User: Which surface of GDP-mannose 4,6-dehydratase does this 70-residue minibinder cover?

Target: MFSCNGILFNHESPRRGETFVTRKITRSVAKISLGQQEFLELGNLNSKRDWGHAKEYVEAMWLILQQDEPDDFVIATGKFYSVRQFVEYAFDEIGKKIVWEGEGVNEIGKESDTGIVRVKVNPKYYRPTEVEELIGDASKAKKKLGWEPKISLEELVKEMVASDLKLMRGNPMA

Starting binder: RERILRRLDDALEQASNEAQAEDAVTIVTVPPGKDEDGRPIATVVVRARRVDGEEVEVTITLPRYGDDDQ

In silico complex, binder last:
Amino acid sequence: MFSCNGILFNHESPRRGETFVTRKITRSVAKISLGQQEFLELGNLNSKRDWGHAKEYVEAMWLILQQDEPDDFVIATGKFYSVRQFVEYAFDEIGKKIVWEGEGVNEIGKESDTGIVRVKVNPKYYRPTEVEELIGDASKAKKKLGWEPKISLEELVKEMVASDLKLMRGNPMA
Amino acid sequence: RERILRRLDDALEQASNEAQAEDAVTIVTVPPGKDEDGRPIATVVVRARRVDGEEVEVTITLPRYGDDDQ
């Protein structure tokens, strides 16, 4: 069987399912900004992921379709960030800087200007098979497909929070 | 090209969200074929694995880019 495969690392967008940690964060930040939620509970803040924009990964899929020989390509950004950093970017979009206190299950994130607690750790959100770090090497895709991601994580998070703000204003029960 | 990208985006979103996969998604492309009218096609299979190990699979059929053989 002839096939050409793409191994796509984490691909995010405003259309991401709401149970994914990325969308959970951006939805919660939007709700907190609108007074609909007090704080966000998360599992392991230290886990790191290679997050890219889904639309750029779709472009990679299209390039893979153009191949005439069997091959496999990793599609990833090659950069990884912690869940903590993702949270910081998301609150930044609503004008809040998060400062962290404590460790492990006692760690909290607070708004730097008000001291209001916005992030708490709850071990029930730890996943049984959670990989601590997940990063991809897309050097082959760059070399053979000419594919290279251009959208930074900060830009991606900005887009997702903005989308969730619009959604929560129109439908607070979402 | 734009239509094809949109269909790929929809398939990726469907497979990933249904599986709730936080791991890599696999694309399988089969060799070129033809539809009933003789037009070139490709079959794209998007796979994602659920947390419980069950695999979600979305299959789409796309025209190949033989439209530029003018």

Model: It covers a largely hydrophobic helix face, a neighbouring strand and an arginine-bearing loop. All structures and effects on binding here are a prediction model's presumably reasonable guesses, not measurements.

User: What does changing binder Arg1 to Trp do?

Model: Arg1 rests against target Trp62. Computed binding stays about level. The new ring meets the same partner, and added hydrogen bonds from binder Arg64 bring no evident benefit.

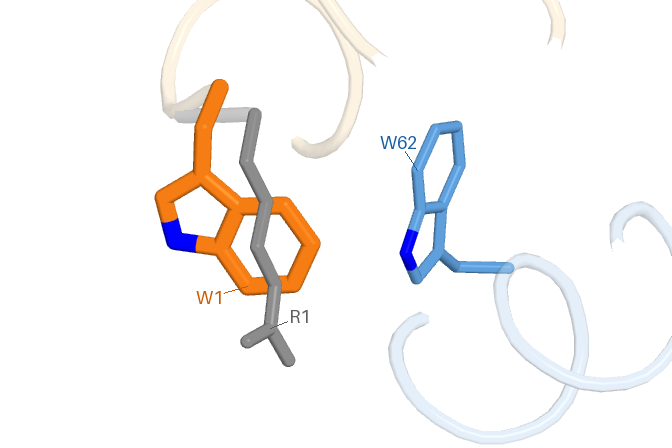
Arg1 to Trp beside target Trp62, with the old side chain gray, the new one orange and target residues blue. Only one of the repeated predictions is pictured each time, with dashes for its possible hydrogen bonds; the text counts only contacts that most of the models share.

User: And binder Leu8 to Gln?

Model: This helix leucine lies against target Met61 and Trp62. The predicted loss is large. No reliable pose emerges, probably because a polar amide suits this hydrophobic patch poorly.

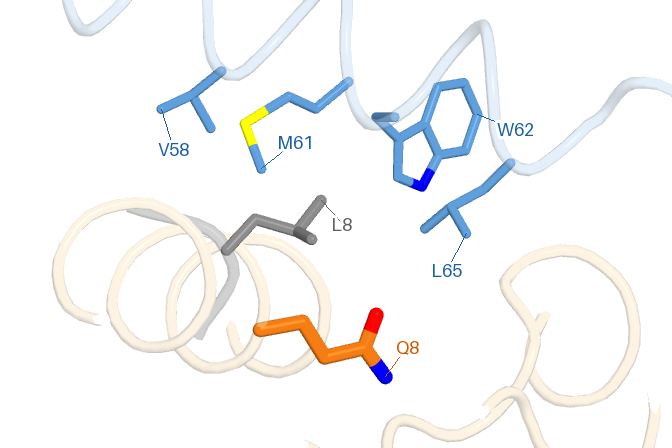
Leu8 to Gln, laid onto the earlier pose, with target Val58, Met61, Trp62 and Leu65.

User: What about Val51 to Leu?

Model: Val51, in a binder loop, only grazes target Arg127. The modelled interface is essentially unchanged. Leucine finds no lasting contact, suggesting a peripheral position.

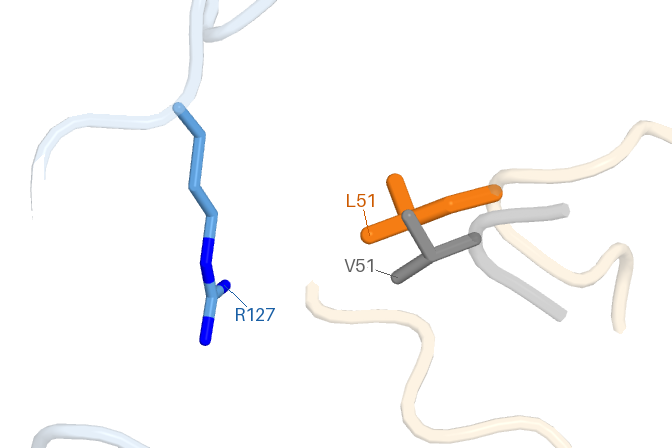
Val51 to Leu near target Arg127.

User: Arg1 to Tyr together with Ala24 to Leu?

Model: Arg1 touches target Trp62, while loop residue Ala24 meets target Ile7 and Leu8. There is no clear predicted gain or loss. Tyrosine keeps the Trp62 contact, and the new leucine merely brushes target Leu8.

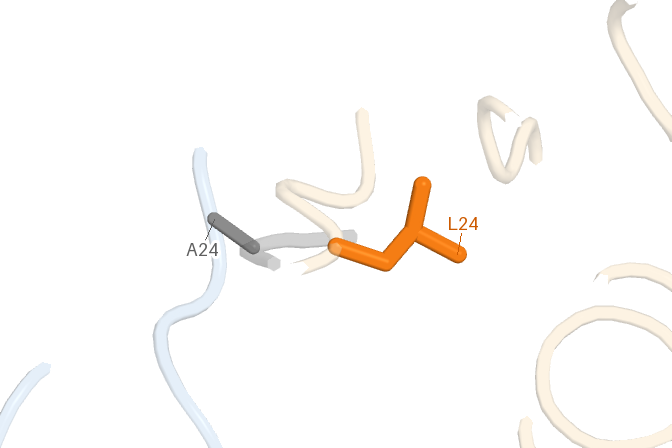
Ala24 to Leu, with the old binder laid onto the new pose and no target residue close enough to draw.

User: Gln20 to Gly with Tyr65 to Arg?

Model: Both sit in binder loops, Gln20 skimming target Thr19 and Phe20, and Tyr65 skimming Trp62 and Gln66. Computed binding hardly moves. Glycine remains marginal, while arginine settles against Gln66.

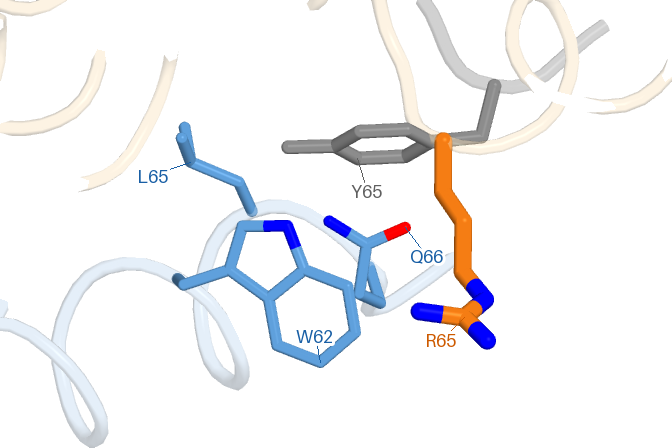
Tyr65 to Arg with target Trp62, Leu65 and Gln66.

User: How does Glu22 to Phe fare?

Model: This loop glutamate touches target Phe20, forms a salt bridge with Arg127 and hydrogen-bonds through its backbone to Asn10. The modelled interface holds steady. Phenylalanine lies against target His11 and Phe20, perhaps offsetting the lost polar contacts.

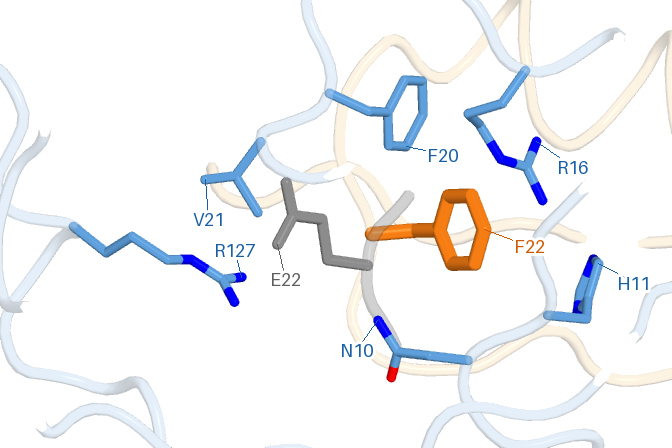
Glu22 to Phe with target Asn10, His11, Phe20 and Arg127.

User: Ile27 to Leu plus Gly33 to Ser?

Model: In the binder's first strand, Ile27 pairs backbones with target Gly6 and touches Leu8 and Met61; Gly33 has no stable partner. Computed binding is much the same. Leucine preserves the pairing, trading target Leu8 for Ile64, and serine stays unengaged.

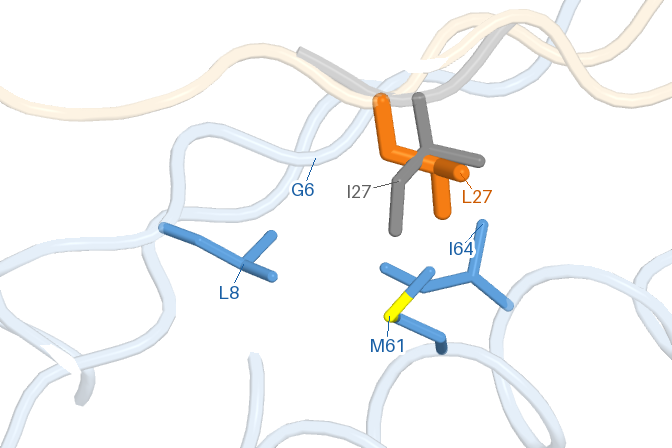
Ile27 to Leu with target Gly6, Leu8, Met61 and Ile64.

User: Binder Leu8 to Ile with Gln20 to Ser?

Model: The leucine contacts target Met61 and Trp62, while Gln20 grazes Thr19 and Phe20. The modelled interface deteriorates. Isoleucine reaches target Val58 and Met61 but loses Trp62, and serine remains marginal. That lost packing is the likelier cause, though neither edit is isolated.

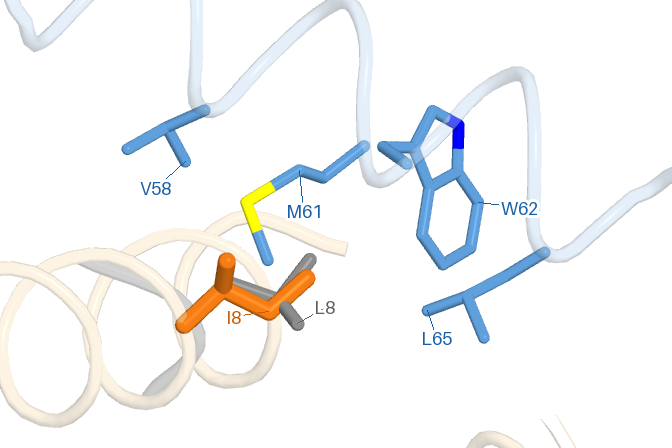
Leu8 to Ile with target Val58, Met61, Trp62 and Leu65.

User: Val30 to Met?

Model: This strand valine leans on target Met1. Computed binding shows little change. Methionine only brushes target Phe2, so its length seems to add nothing.

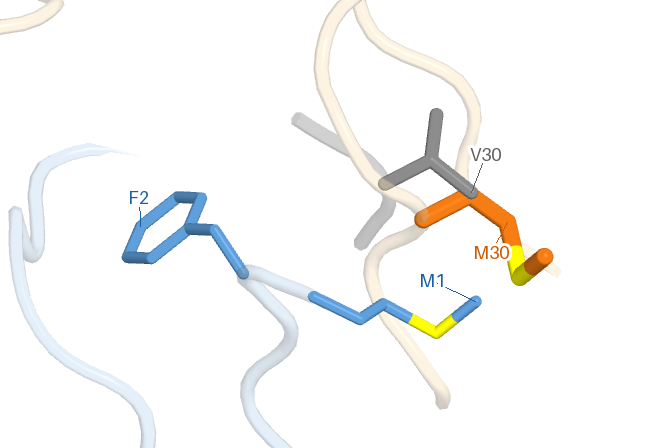
Val30 to Met with target Met1 and Phe2.

User: What happens with Leu12 to Ser?

Model: From the binder helix, Leu12 contacts target Leu8, His11 and Met61. The modelled interface fares about equally well. Serine hydrogen-bonds to His11, which may compensate for lost packing as nearby contacts rearrange.

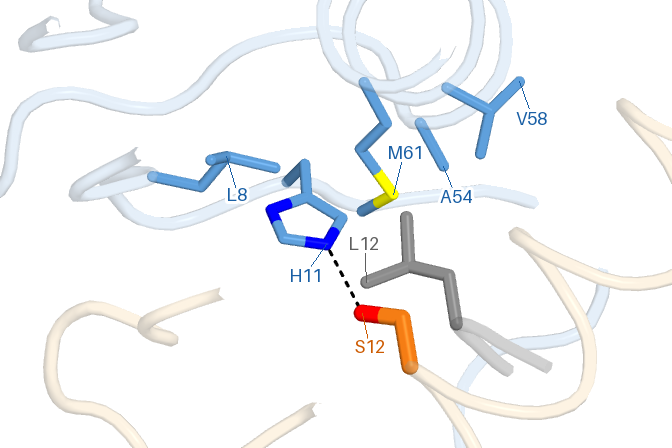
Leu12 to Ser with target Leu8, His11 and Met61.

User: And Glu13 to Met?

Model: Glu13, also in the helix, lies against target Arg15 and forms a salt bridge with it. Computed binding goes up sharply, making this variant the best design so far. Methionine contacts target His11, Arg15 and Arg16, while binder Ser16 and Asn17 gain hydrogen bonds to Arg16. A flexible nonpolar chain probably fits the arginines' hydrocarbon stems, with binder Asp9 and Asp10 already answering Arg15's charge.

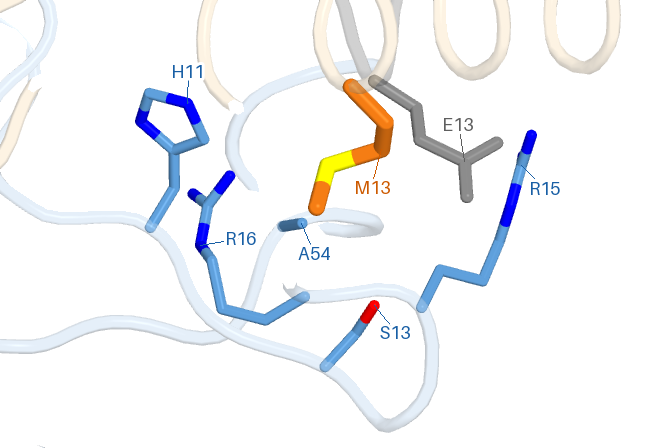
Glu13 to Met with target His11, Arg15 and Arg16.

User: With Met13 carried forward, what does Tyr65 to Phe do?

Model: Tyr65 lightly touches target Trp62 and Gln66. Computed binding roughly matches the best design so far. Phenylalanine just grazes Gln66, so the hydroxyl looks dispensable.

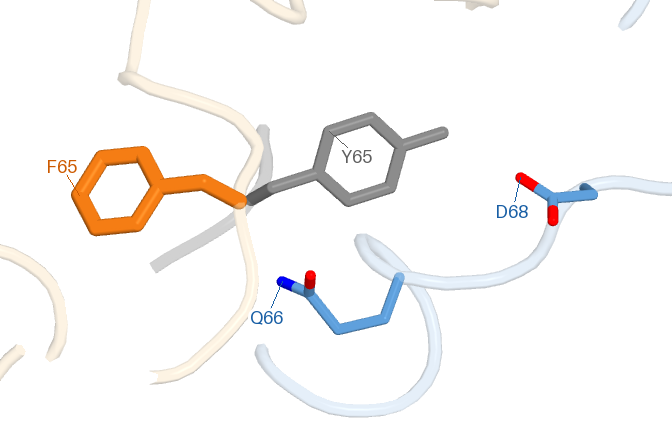
Tyr65 to Phe with target Gln66 and Asp68.

User: Leu12 to His?

Model: Leu12 still sits among target Leu8, His11 and Met61. The modelled interface deteriorates badly. Histidine hydrogen-bonds to His11 and touches Met61, but binder Ser16 loses its own bond to His11. Since serine is tolerated in the starting design, the trouble may be a bulky polar ring rather than polarity alone.

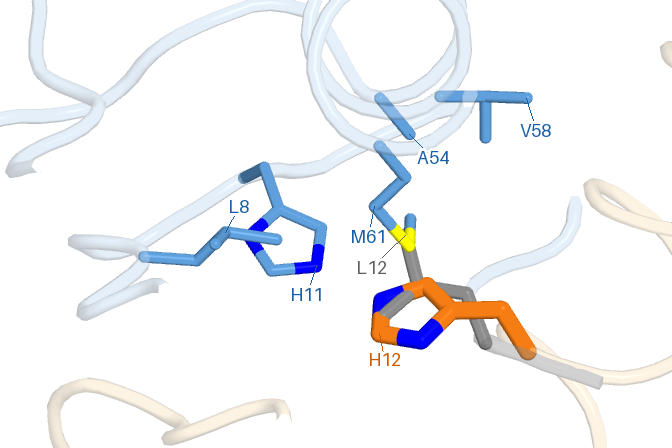
Leu12 to His with target Leu8, His11 and Met61.

User: Tyr65 to Thr?

Model: The tyrosine skims target Trp62 and Gln66. No real predicted gain or loss follows. Threonine skims the same pair, suggesting that no ring is needed.

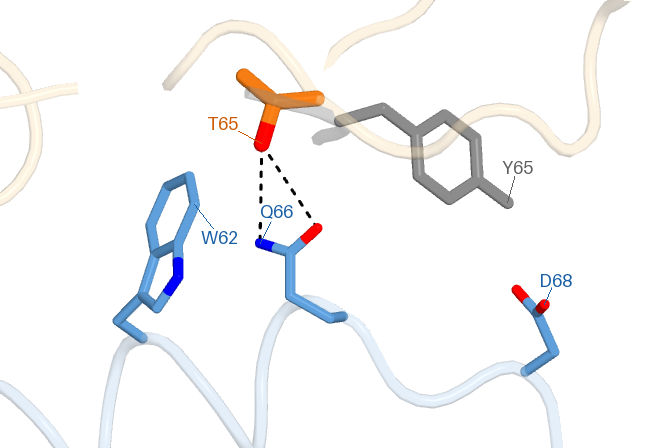
Tyr65 to Thr with target Trp62, Gln66 and Asp68.

User: Gln20 to Glu alongside Tyr65 to Leu?

Model: Gln20 grazes target Thr19 and Phe20, and Tyr65 grazes Trp62 and Gln66. Computed binding stays about even. Glutamate remains peripheral and leucine rests on Trp62, but binder Arg64 loses its bonds to target Leu65 and Asp68, possibly cancelling any benefit.

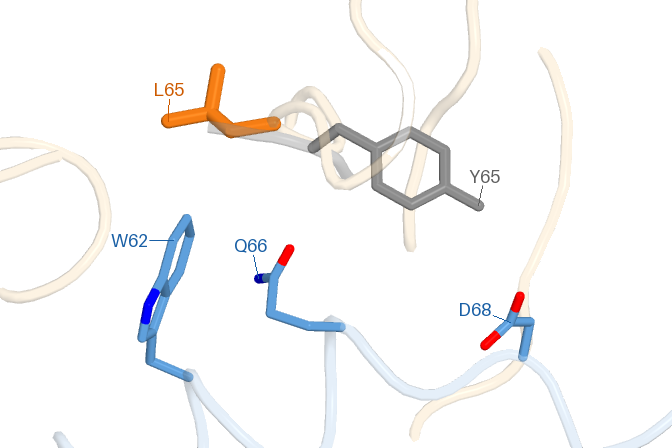
Tyr65 to Leu with target Trp62, Gln66 and Asp68.

User: Leu12 to Ser combined with Asn17 to Thr?

Model: Leu12 meets target Leu8, His11 and Met61; Asn17, further along the helix, hydrogen-bonds to target Arg16 and the backbones of Arg15 and Gly17. Computed binding goes down. Serine bonds to His11, while threonine only brushes target Phe20. Losing asparagine's network is the likely cause, although the serine edit appears alone only in a design lacking Met13.

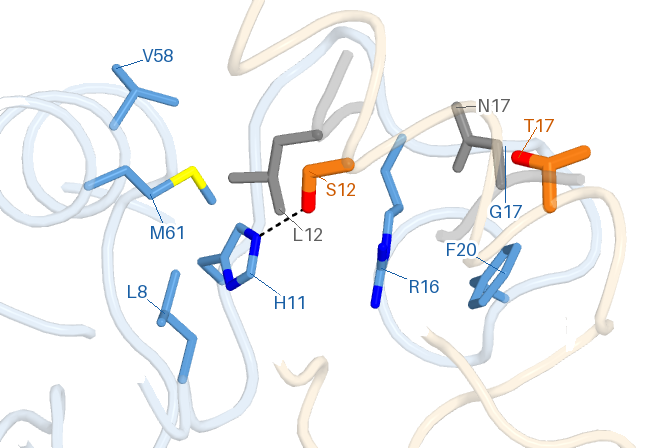
Leu12 to Ser and Asn17 to Thr with target His11, Arg16, Gly17 and Phe20.

User: Val25 to Pro with Pro31 to Tyr?

Model: Loop residue Val25 pairs backbones with target Leu8 and touches His11, while strand residue Pro31 rests on target Phe2. The predicted gain is large, and both edits join the best design so far. Pro25 lies against target Ile7 and Phe9, and Tyr31 against Met1 and Ser3. Binder Thr26 takes over the pairing with target Leu8, binder Ile27 releases target Gly6, and binder Asp23 gains salt bridges to target Arg49 and Arg127. Proline lacks a backbone NH, so it may nudge the strand into a new register, but neither edit can be credited alone.

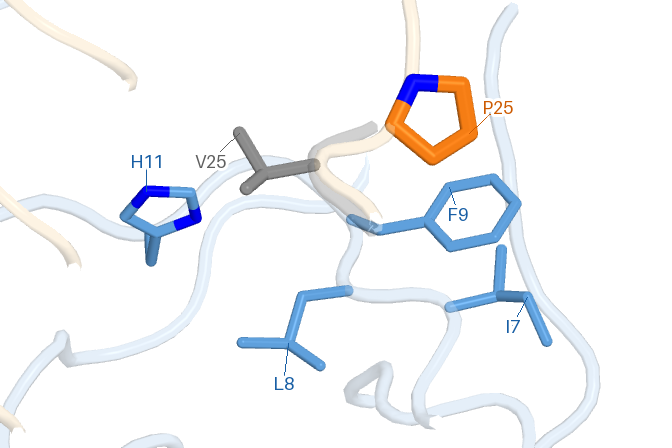
Val25 to Pro with target Ile7, Leu8, Phe9 and His11.

User: Which design is best overall?

Model: The one carrying Glu13 to Met, Val25 to Pro and Pro31 to Tyr. Its modelled interface is confident and improves greatly on the start.

Final binder: RERILRRLDDALMQASNEAQAEDAPTIVTVYPGKDEDGRPIATVVVRARRVDGEEVEVTITLPRYGDDDQ

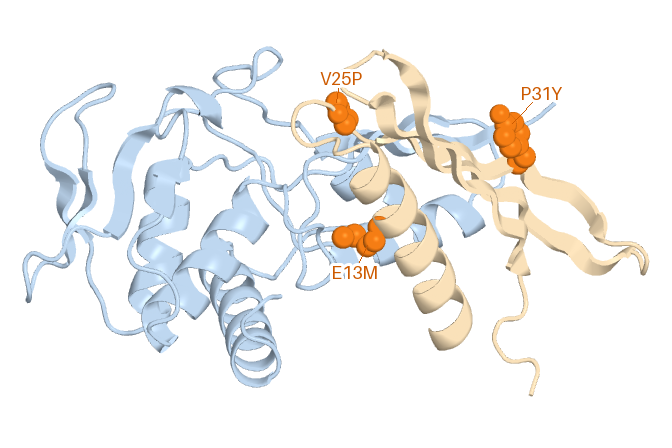
The final complex, target pale blue and binder pale orange, with side chains that differ from the start as orange spheres.

User: What does this target want from a binder?

Model: On the binder helix, the predictions favor leucine at position 8 against target Met61 and Trp62, leucine at 12, and methionine at 13 along target Arg15 and Arg16. Around them, binder Asp9 and Asp10 supply salt bridges, and Ser16 and Asn17 hydrogen-bond to the target loop.

They also favor binder Pro25 and Tyr31 together, with Thr26, Val28 and Val30 pairing backbones with target Leu8, Gly6 and Cys4, and binder Asp23 reaching target Arg49 and Arg127.

They argue against glutamine at binder position 8 and histidine at 12, and less certainly against isoleucine at 8 and threonine at 17. The edits at positions 1, 20, 51 and 65 appear to matter little.